The target was a DNA-binding transcriptional MerR regulator from Stenotrophomonas.

Target sequence: MKIGDLAKATGLAPSRIRFYEAEGLISAPPRGSNGYRIYSPDVLGVLQIIDNAQRVGFSLDEIRHFLPGGTQACDHQGLVESLGRRLAEIRRLILQLQENEARLLGIIEGVTQRPEGISCTDNQVRLMDLLDPPRRQRRGRAGRPSRGMK

Starting minibinder sequence: PPPLVFTSEEEADAMFDALDDAASEVVRRAPSMSPESRRRAERLLEEAEREDQRAVIEFYRANQ

Structure prediction before any mutation:
Amino acid sequence: MKIGDLAKATGLAPSRIRFYEAEGLISAPPRGSNGYRIYSPDVLGVLQIIDNAQRVGFSLDEIRHFLPGGTQACDHQGLVESLGRRLAEIRRLILQLQENEARLLGIIEGVTQRPEGISCTDNQVRLMDLLDPPRRQRRGRAGRPSRGMK
Amino acid sequence: PPPLVFTSEEEADAMFDALDDAASEVVRRAPSMSPESRRRAERLLEEAEREDQRAVIEFYRANQ
């Protein structure tokens, strides 16, 4: 397969495939009789693993350890443990983002429910108090915003 | 001379296409080249490929 065929099959830019080769994650291919680089079809699977692992936040050094030829290449238990740790980290990030979403919804609600007659400074203090306690489970849904904002 | 620097994936891909085509041309012409001309062409390609590899590494490390 030429690099263009790999790029189409993986969805990776040819330059990213060359980057992985230069980093030693895939072997430099031989040139065919026509002088073009010729990649083994097995490289497709390796590229998918590298790209997927990078997308979930593994460093290239971590990926290098469990690819063919790495120090942990045949360590299925070590690989499963590494994937489990990454999954747990992703789950923590999901919870964090959900909390941030809830805080933002609370701010939006607080802005739309501005008390009548409040000064700009006092409203800023009110809004900052809405941020301090986390709001995870319930949001009061006020009516639509009305004119009267500063 | 200033070093090769890529500012986009498109630039890096275009450079590689040009180098790959140049390497193919050298392979195609090698039987009709003098040994001296062939070795010189091969050295120039090797130098260009090394510079290209360095530039692609710098591009992705800077944009990671």
């Amino acid at each position: 397969m030429k690099i263009g065929d790999l790029a189409k099959a993986t969805g990776l830019a040819p330059s990213r495939i060359r980057f992985y080769e230069a980093e030693g994650l895939i072997s430099a291919p031989p040139r065919g009789s026509n002088g073009y680089r010729i990649y083994s079809p097995d490289v497709l699977g390796v590229l998918q693993i590298i790209d997927n692992a990078q997308r979930v936040g593994f460093s290239l050094d971590e990926i290098r350890h469990f690819l063919p030829g790495g120090t942990q290449a045949c360590d299925h238990q070590g690989l499963v443990e590494s994937l489990g740790r990454r999954l747990a980290e992703i789950r923590r990030l999901i919870l964090q983002l959900q909390e941030n979403e809830a805080r933002l919804l609370g701010i939006i609600e607080g802005v739309t429910q501005r008390p009548e007659g409040i000064s700009c400074t006092d409203n800023q203090v009110r809004l900052m108090d809405l941020l301090d306690p986390p709001r995870r489970q319930r949001r009061g849904r006020a009516g639509r915003p009305s004119r009267g904002m500063k | 001379p200033p070093p090769l620097v890529f500012t986009s994936e498109e630039e890096a891909d275009a450079m590689f296409d040009a180098l790959d085509d140049a390497a193919s041309e050298v392979v195609r012409r090698a039987p009709s080249m003098s040994p001296e001309s062939r070795r010189r062409a091969e050295r120039l390609l090797e130098e260009a490929e090394r510079e290209d590899q360095r530039a692609v590494i710098e591009f992705y490390r800077a944009n990671q």

All structures and outcomes described here were predicted computationally, and none was measured in an experiment.

The first variant carried D20N and D52P. Binder D20, on the first helix, had formed a salt bridge with target R31 and rested against Y36, while binder D52, on the second, had paired with target R18. With these mutations, the predicted association deteriorated sharply. No reliable complex emerged, plausibly because two charges facing arginines were removed and proline disturbed a helix.

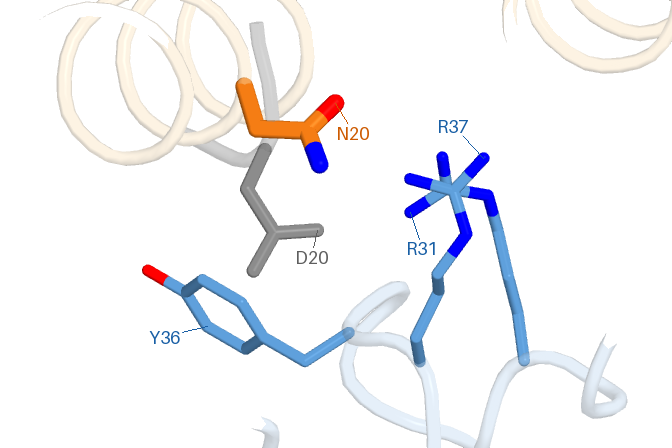
D20N overlaid on the parent pose near target R31, Y36 and R37, with the old side chain in gray, the new one in orange and target residues in blue. Each close-up shows one of several predicted models, with close polar atoms joined by dashes; the text goes by what most predictions agree on, which may be fewer bonds.

E9I and E49K replaced binder glutamates that had touched target A13 and paired with target R31, respectively. Modelled binding was far worse than that of the parent sequence. The binding mode was uncertain, but lysine could have been repelled by the target arginine.

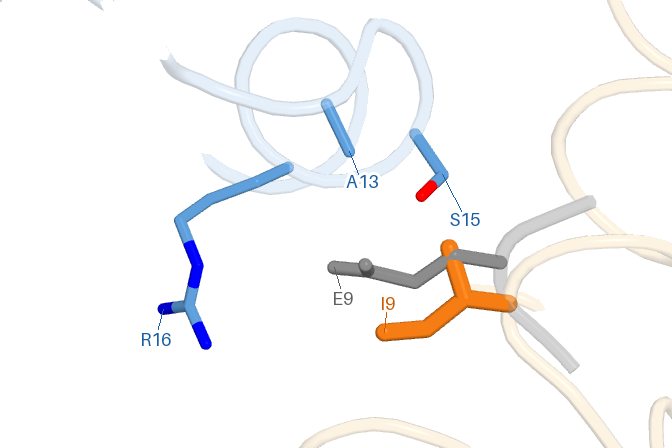
E9I beside target A13, S15 and R16.

The next variant combined D13R, S24A and Y60F. Binder D13 had hydrogen bonded to target S15, binder S24 to the backbone of target N34, and binder Y60 to target S15 and the R16 backbone. Together, the mutations were predicted to make a much looser binder. It could not be placed with confidence, perhaps because all three hydrogen-bonding groups had been removed or altered.

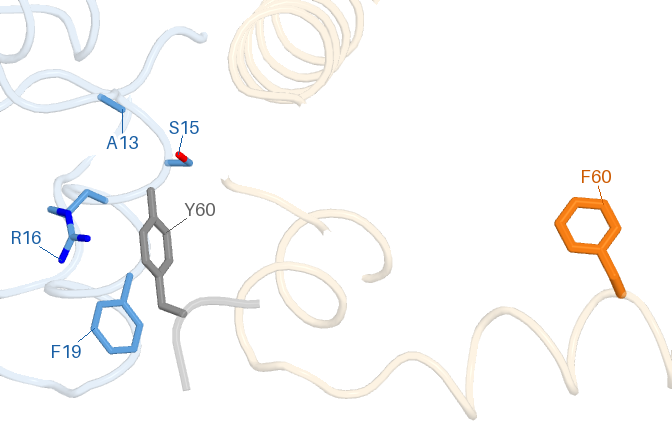
Y60F overlaid on the parent pose near target A13, S15, R16 and F19.

D13V, V56H and Y60S changed three binder residues that had all contacted target S15. In the computed assessment, this variant greatly underperformed the parent sequence. No dependable interface was obtained, and the loss of polar partners for that serine was one possible cause.

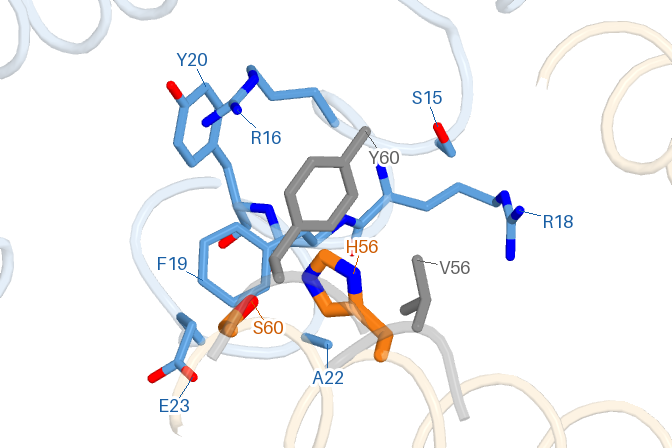
Y60S and V56H overlaid on the parent pose near target S15, R16, R18 and F19.

E49P, V56I and I57V lay along the second helix, where the original residues had met target R31, S15 and A22, respectively. Introduced into the parent sequence, they produced a large loss in predicted binding. The complex was poorly defined. Proline, which removed a charge and could distort the helix, was the likeliest cause, although its effect was not isolated.

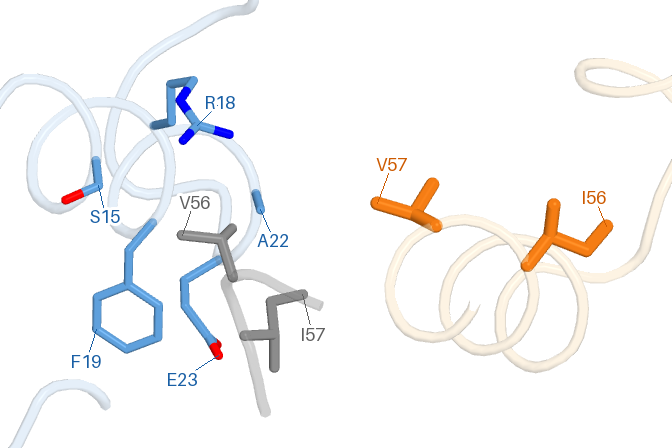
V56I and I57V overlaid on the parent pose near target S15, F19 and A22.

E9W and D21M altered binder residues that had touched target A13 and hydrogen bonded to target Y36, respectively. With this pair, the modelled association weakened severely, leaving no trustworthy pose. Either the bulk of tryptophan or the loss of the bond to tyrosine could have been responsible.

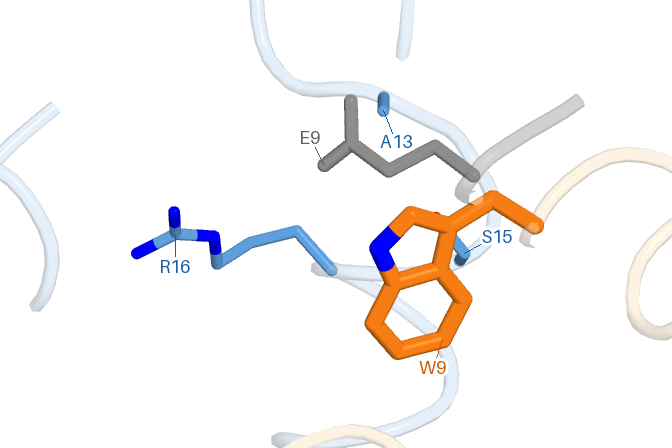
E9W beside target A13, S15 and R16.

D20E lengthened the binder acid facing target R31 and Y36, and V56T added a hydroxyl where valine had touched target S15. Predicted binding was on par with that of the parent sequence, which was retained. Binder E20 kept its partners and, like binder E49, gained a salt bridge to target R37. Binder T56 hydrogen bonded to target R18 and touched F19. These added contacts brought no evident benefit, possibly because desolvation and side-chain flexibility offset them.

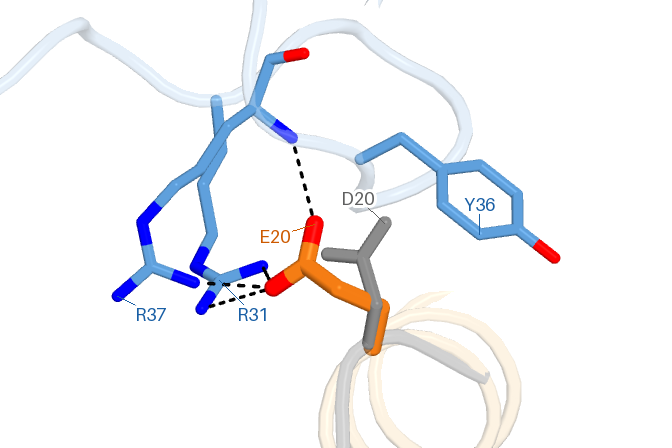
D20E beside target R31, Y36 and R37.

S24R, E49P and D52E replaced binder residues that had engaged target N34, R31 and R18, respectively. They were expected to leave the binder far looser than the parent sequence. No convincing complex was found. A helical proline was again suspect, as was an arginine added near an already basic target loop.

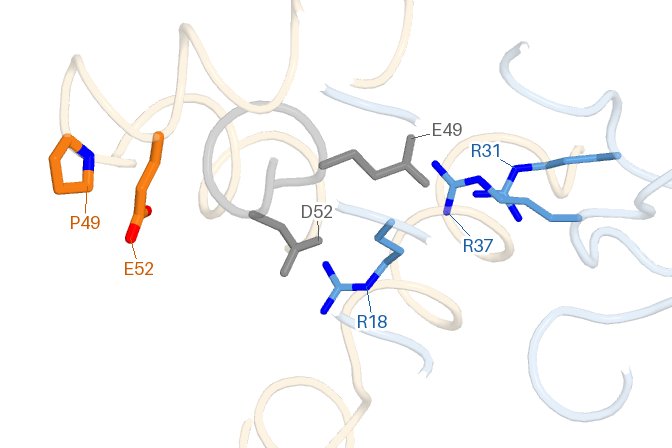
D52E and E49P overlaid on the parent pose near target R18, R31 and R37.

D13Q, S24Y and Y60D revisited the binder positions that had hydrogen bonded to target S15, R16 and N34. This variant fell far short of the parent sequence in predicted binding, and its placement was unresolved. Tyrosine may have crowded the target loop, while aspartate probably could not reproduce the aromatic packing of binder Y60 against target F19.

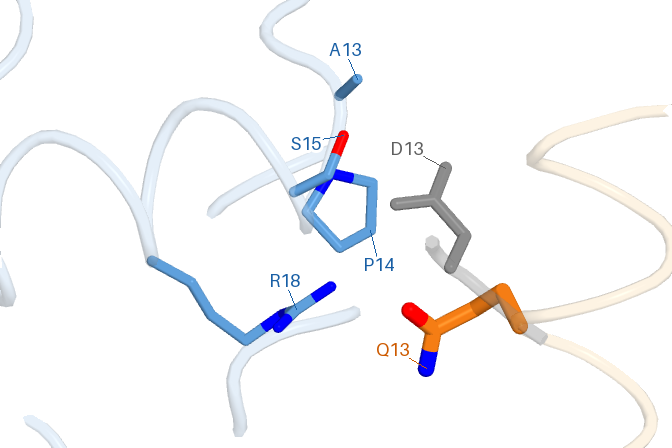
D13Q overlaid on the parent pose near target A13, P14, S15 and R18.

E9P, A23V and Q53Y came next. Binder E9 had rested on target A13, binder A23 had only grazed target R31 and G35, and binder Q53 had lacked a consistent partner. In the parent sequence, these mutations produced a gain in predicted binding, and all three were carried forward.

Binder V23 now packed against target R31 and G35. Binder Y53 hydrogen bonded to target R18 and E21 and lay against R18 and A22, whereas binder P9 made only marginal contact. Target R18 exchanged its salt bridge with binder D52 for one with binder D20, and target R37 gained one with binder E49. Binder F16 lost contact with target I3 and R37. The larger side chains at 23 and 53 plausibly filled unused space, although no single mutation could be credited.

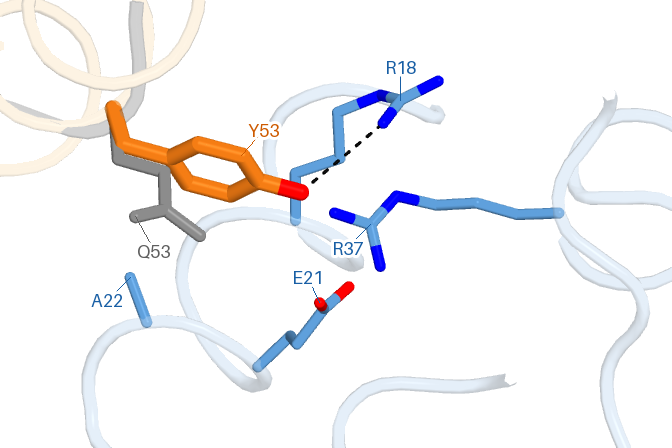
Q53Y beside target R18, E21, A22 and R37.

D13E extended the binder acid that had contacted target P14 and S15, and D52L replaced one that no longer had a stable partner. With both mutations, the computed association improved, and this variant became the parent sequence. Binder E13 preserved the hydrogen bonds to target S15 and also packed against it, while binder L52 made no lasting contact. Binder Y53 shifted from target R18 toward E21, and binder I57 reached target E23. Glutamate may have fitted the start of the target helix better, and both new residues generally favor helices more than aspartate does.

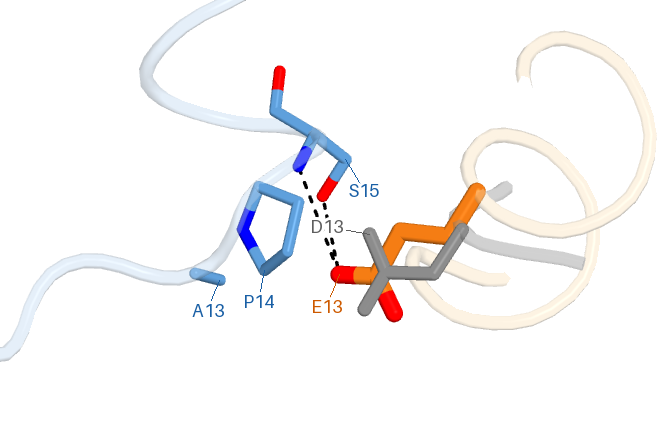
D13E beside target A13, P14 and S15.

F16L and I57M changed the binder ring lying against target R18 and the branched side chain touching target A22 and E23. Predicted binding was much poorer than that of the parent sequence, with no credible bound arrangement. An aromatic face may have suited the arginine better than leucine did, though the flexible methionine could also have contributed.

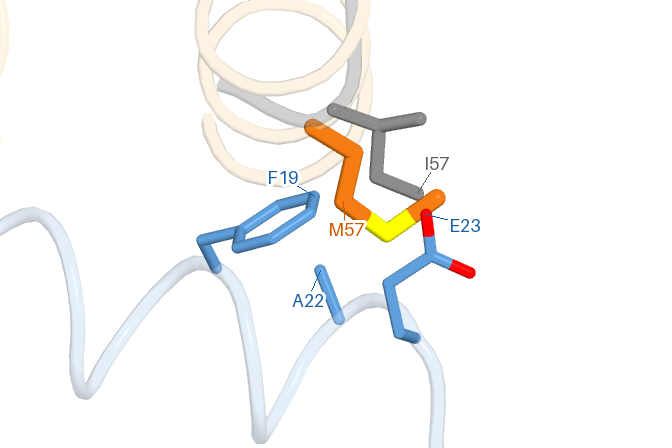
I57M overlaid on the parent pose near target F19, A22 and E23.

A12S and R61K affected binder residues that had brushed target S15 and formed a salt bridge with target E23, respectively. The pair was predicted to loosen binding. Both interactions persisted, but binder I57 lost contact with target E23. These small changes did not clearly explain the result.

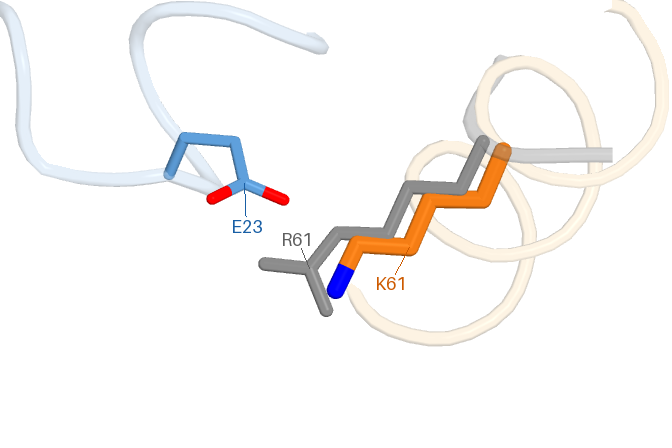
R61K beside target E23.

P9S replaced a binder residue that had scarcely reached target S15, and D21V replaced the hydrogen-bonding partner of target Y36. When modelled, the variant substantially underperformed the parent sequence and had no well-defined pose. As with D21M, a hydrophobic side chain could not accept the tyrosine's hydrogen bond, which suggested a shared cause.

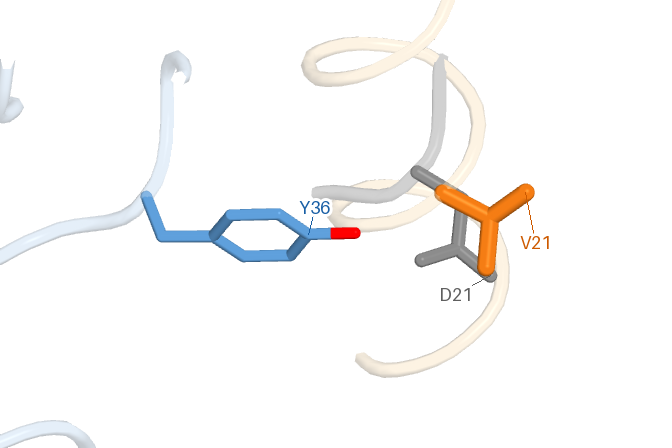
D21V overlaid on the parent pose near target Y36.

E49A, Y53L and I57V followed. Binder E49 had bridged target R31 and R37, binder Y53 had engaged target E21 and A22, and binder I57 had touched target A22 and E23. Introducing the three produced a large loss in computed binding. The interface could not be modelled reliably, possibly because salt bridges, a hydrogen bond and packing surface were removed together.

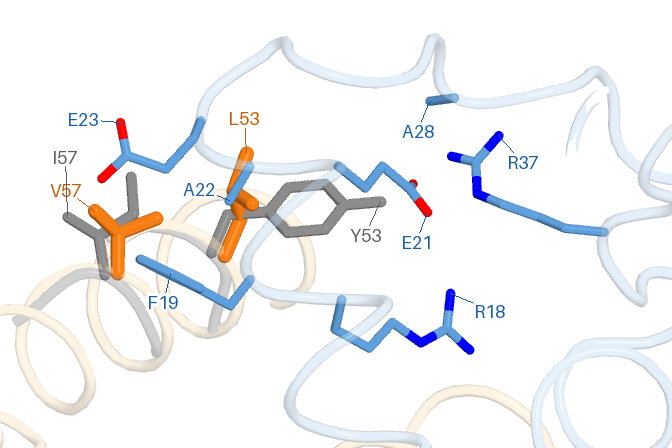
Y53L and I57V overlaid on the parent pose near target R18, E21, A22 and E23.

M15E changed a binder residue without persistent target contact, and I57H changed the one against target A22 and E23. With these mutations, the predicted association improved, and both were kept. Binder H57 packed against target F19, A22 and E23 and hydrogen bonded to E23. Binder Y53 regained contact with target R18, and binder V56 moved from target F19 to S15 and R18. Histidine plausibly suited this partly nonpolar, partly acidic patch. Binder E15 had no steady partner, but an indirect contribution could not be excluded.

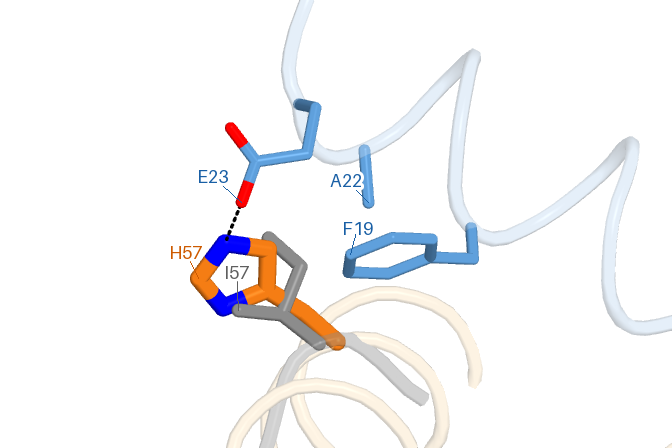
I57H beside target F19, A22 and E23.

This last variant was the best overall. It carried E9P, D13E, M15E, A23V, D52L, Q53Y and I57H, had a confidently modelled interface, and was predicted to bind far better than the starting design.

Final sequence: PPPLVFTSPEEAEAEFDALDDAVSEVVRRAPSMSPESRRRAERLLEEAERELYRAVHEFYRANQ

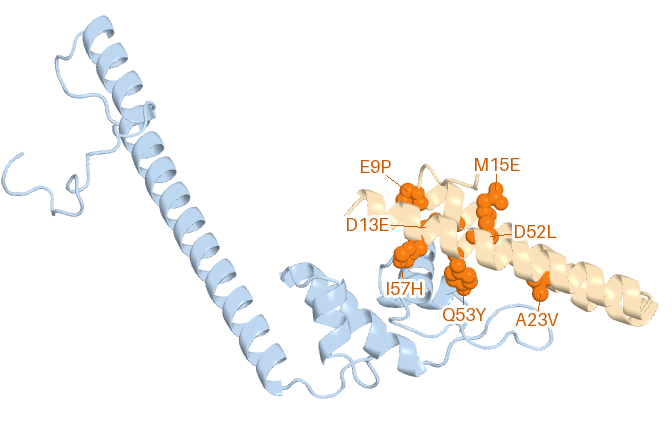
The final complex, with the target in pale blue, the binder in pale orange and side chains that differ from the start as orange spheres.

Overall, the predictions favored acids at binder positions 20 and 49 to meet target R18, R31 and R37. On the first helix, they also favored glutamate at 13 for target S15, an aromatic ring at 16 against target R18, and aspartate at 21 for target Y36. Compact binder residues V23, S24 and V27 lined the target loop from R31 to Y36. On the second helix, the preferred design combined packing with hydrogen bonding: tyrosine at 53 for target E21, histidine at 57 for target F19 and E23, and tyrosine at 60 for target S15, R16 and F19. Binder V56 added packing, and binder R61 paired with target E23.

The predictions disfavored variants that placed proline within the second helix, removed or reversed the charge at binder positions 13, 20, 21 or 49, or gave up the interfacial aromatic rings. Because every variant carried several mutations, these preferences for individual positions remained inferences.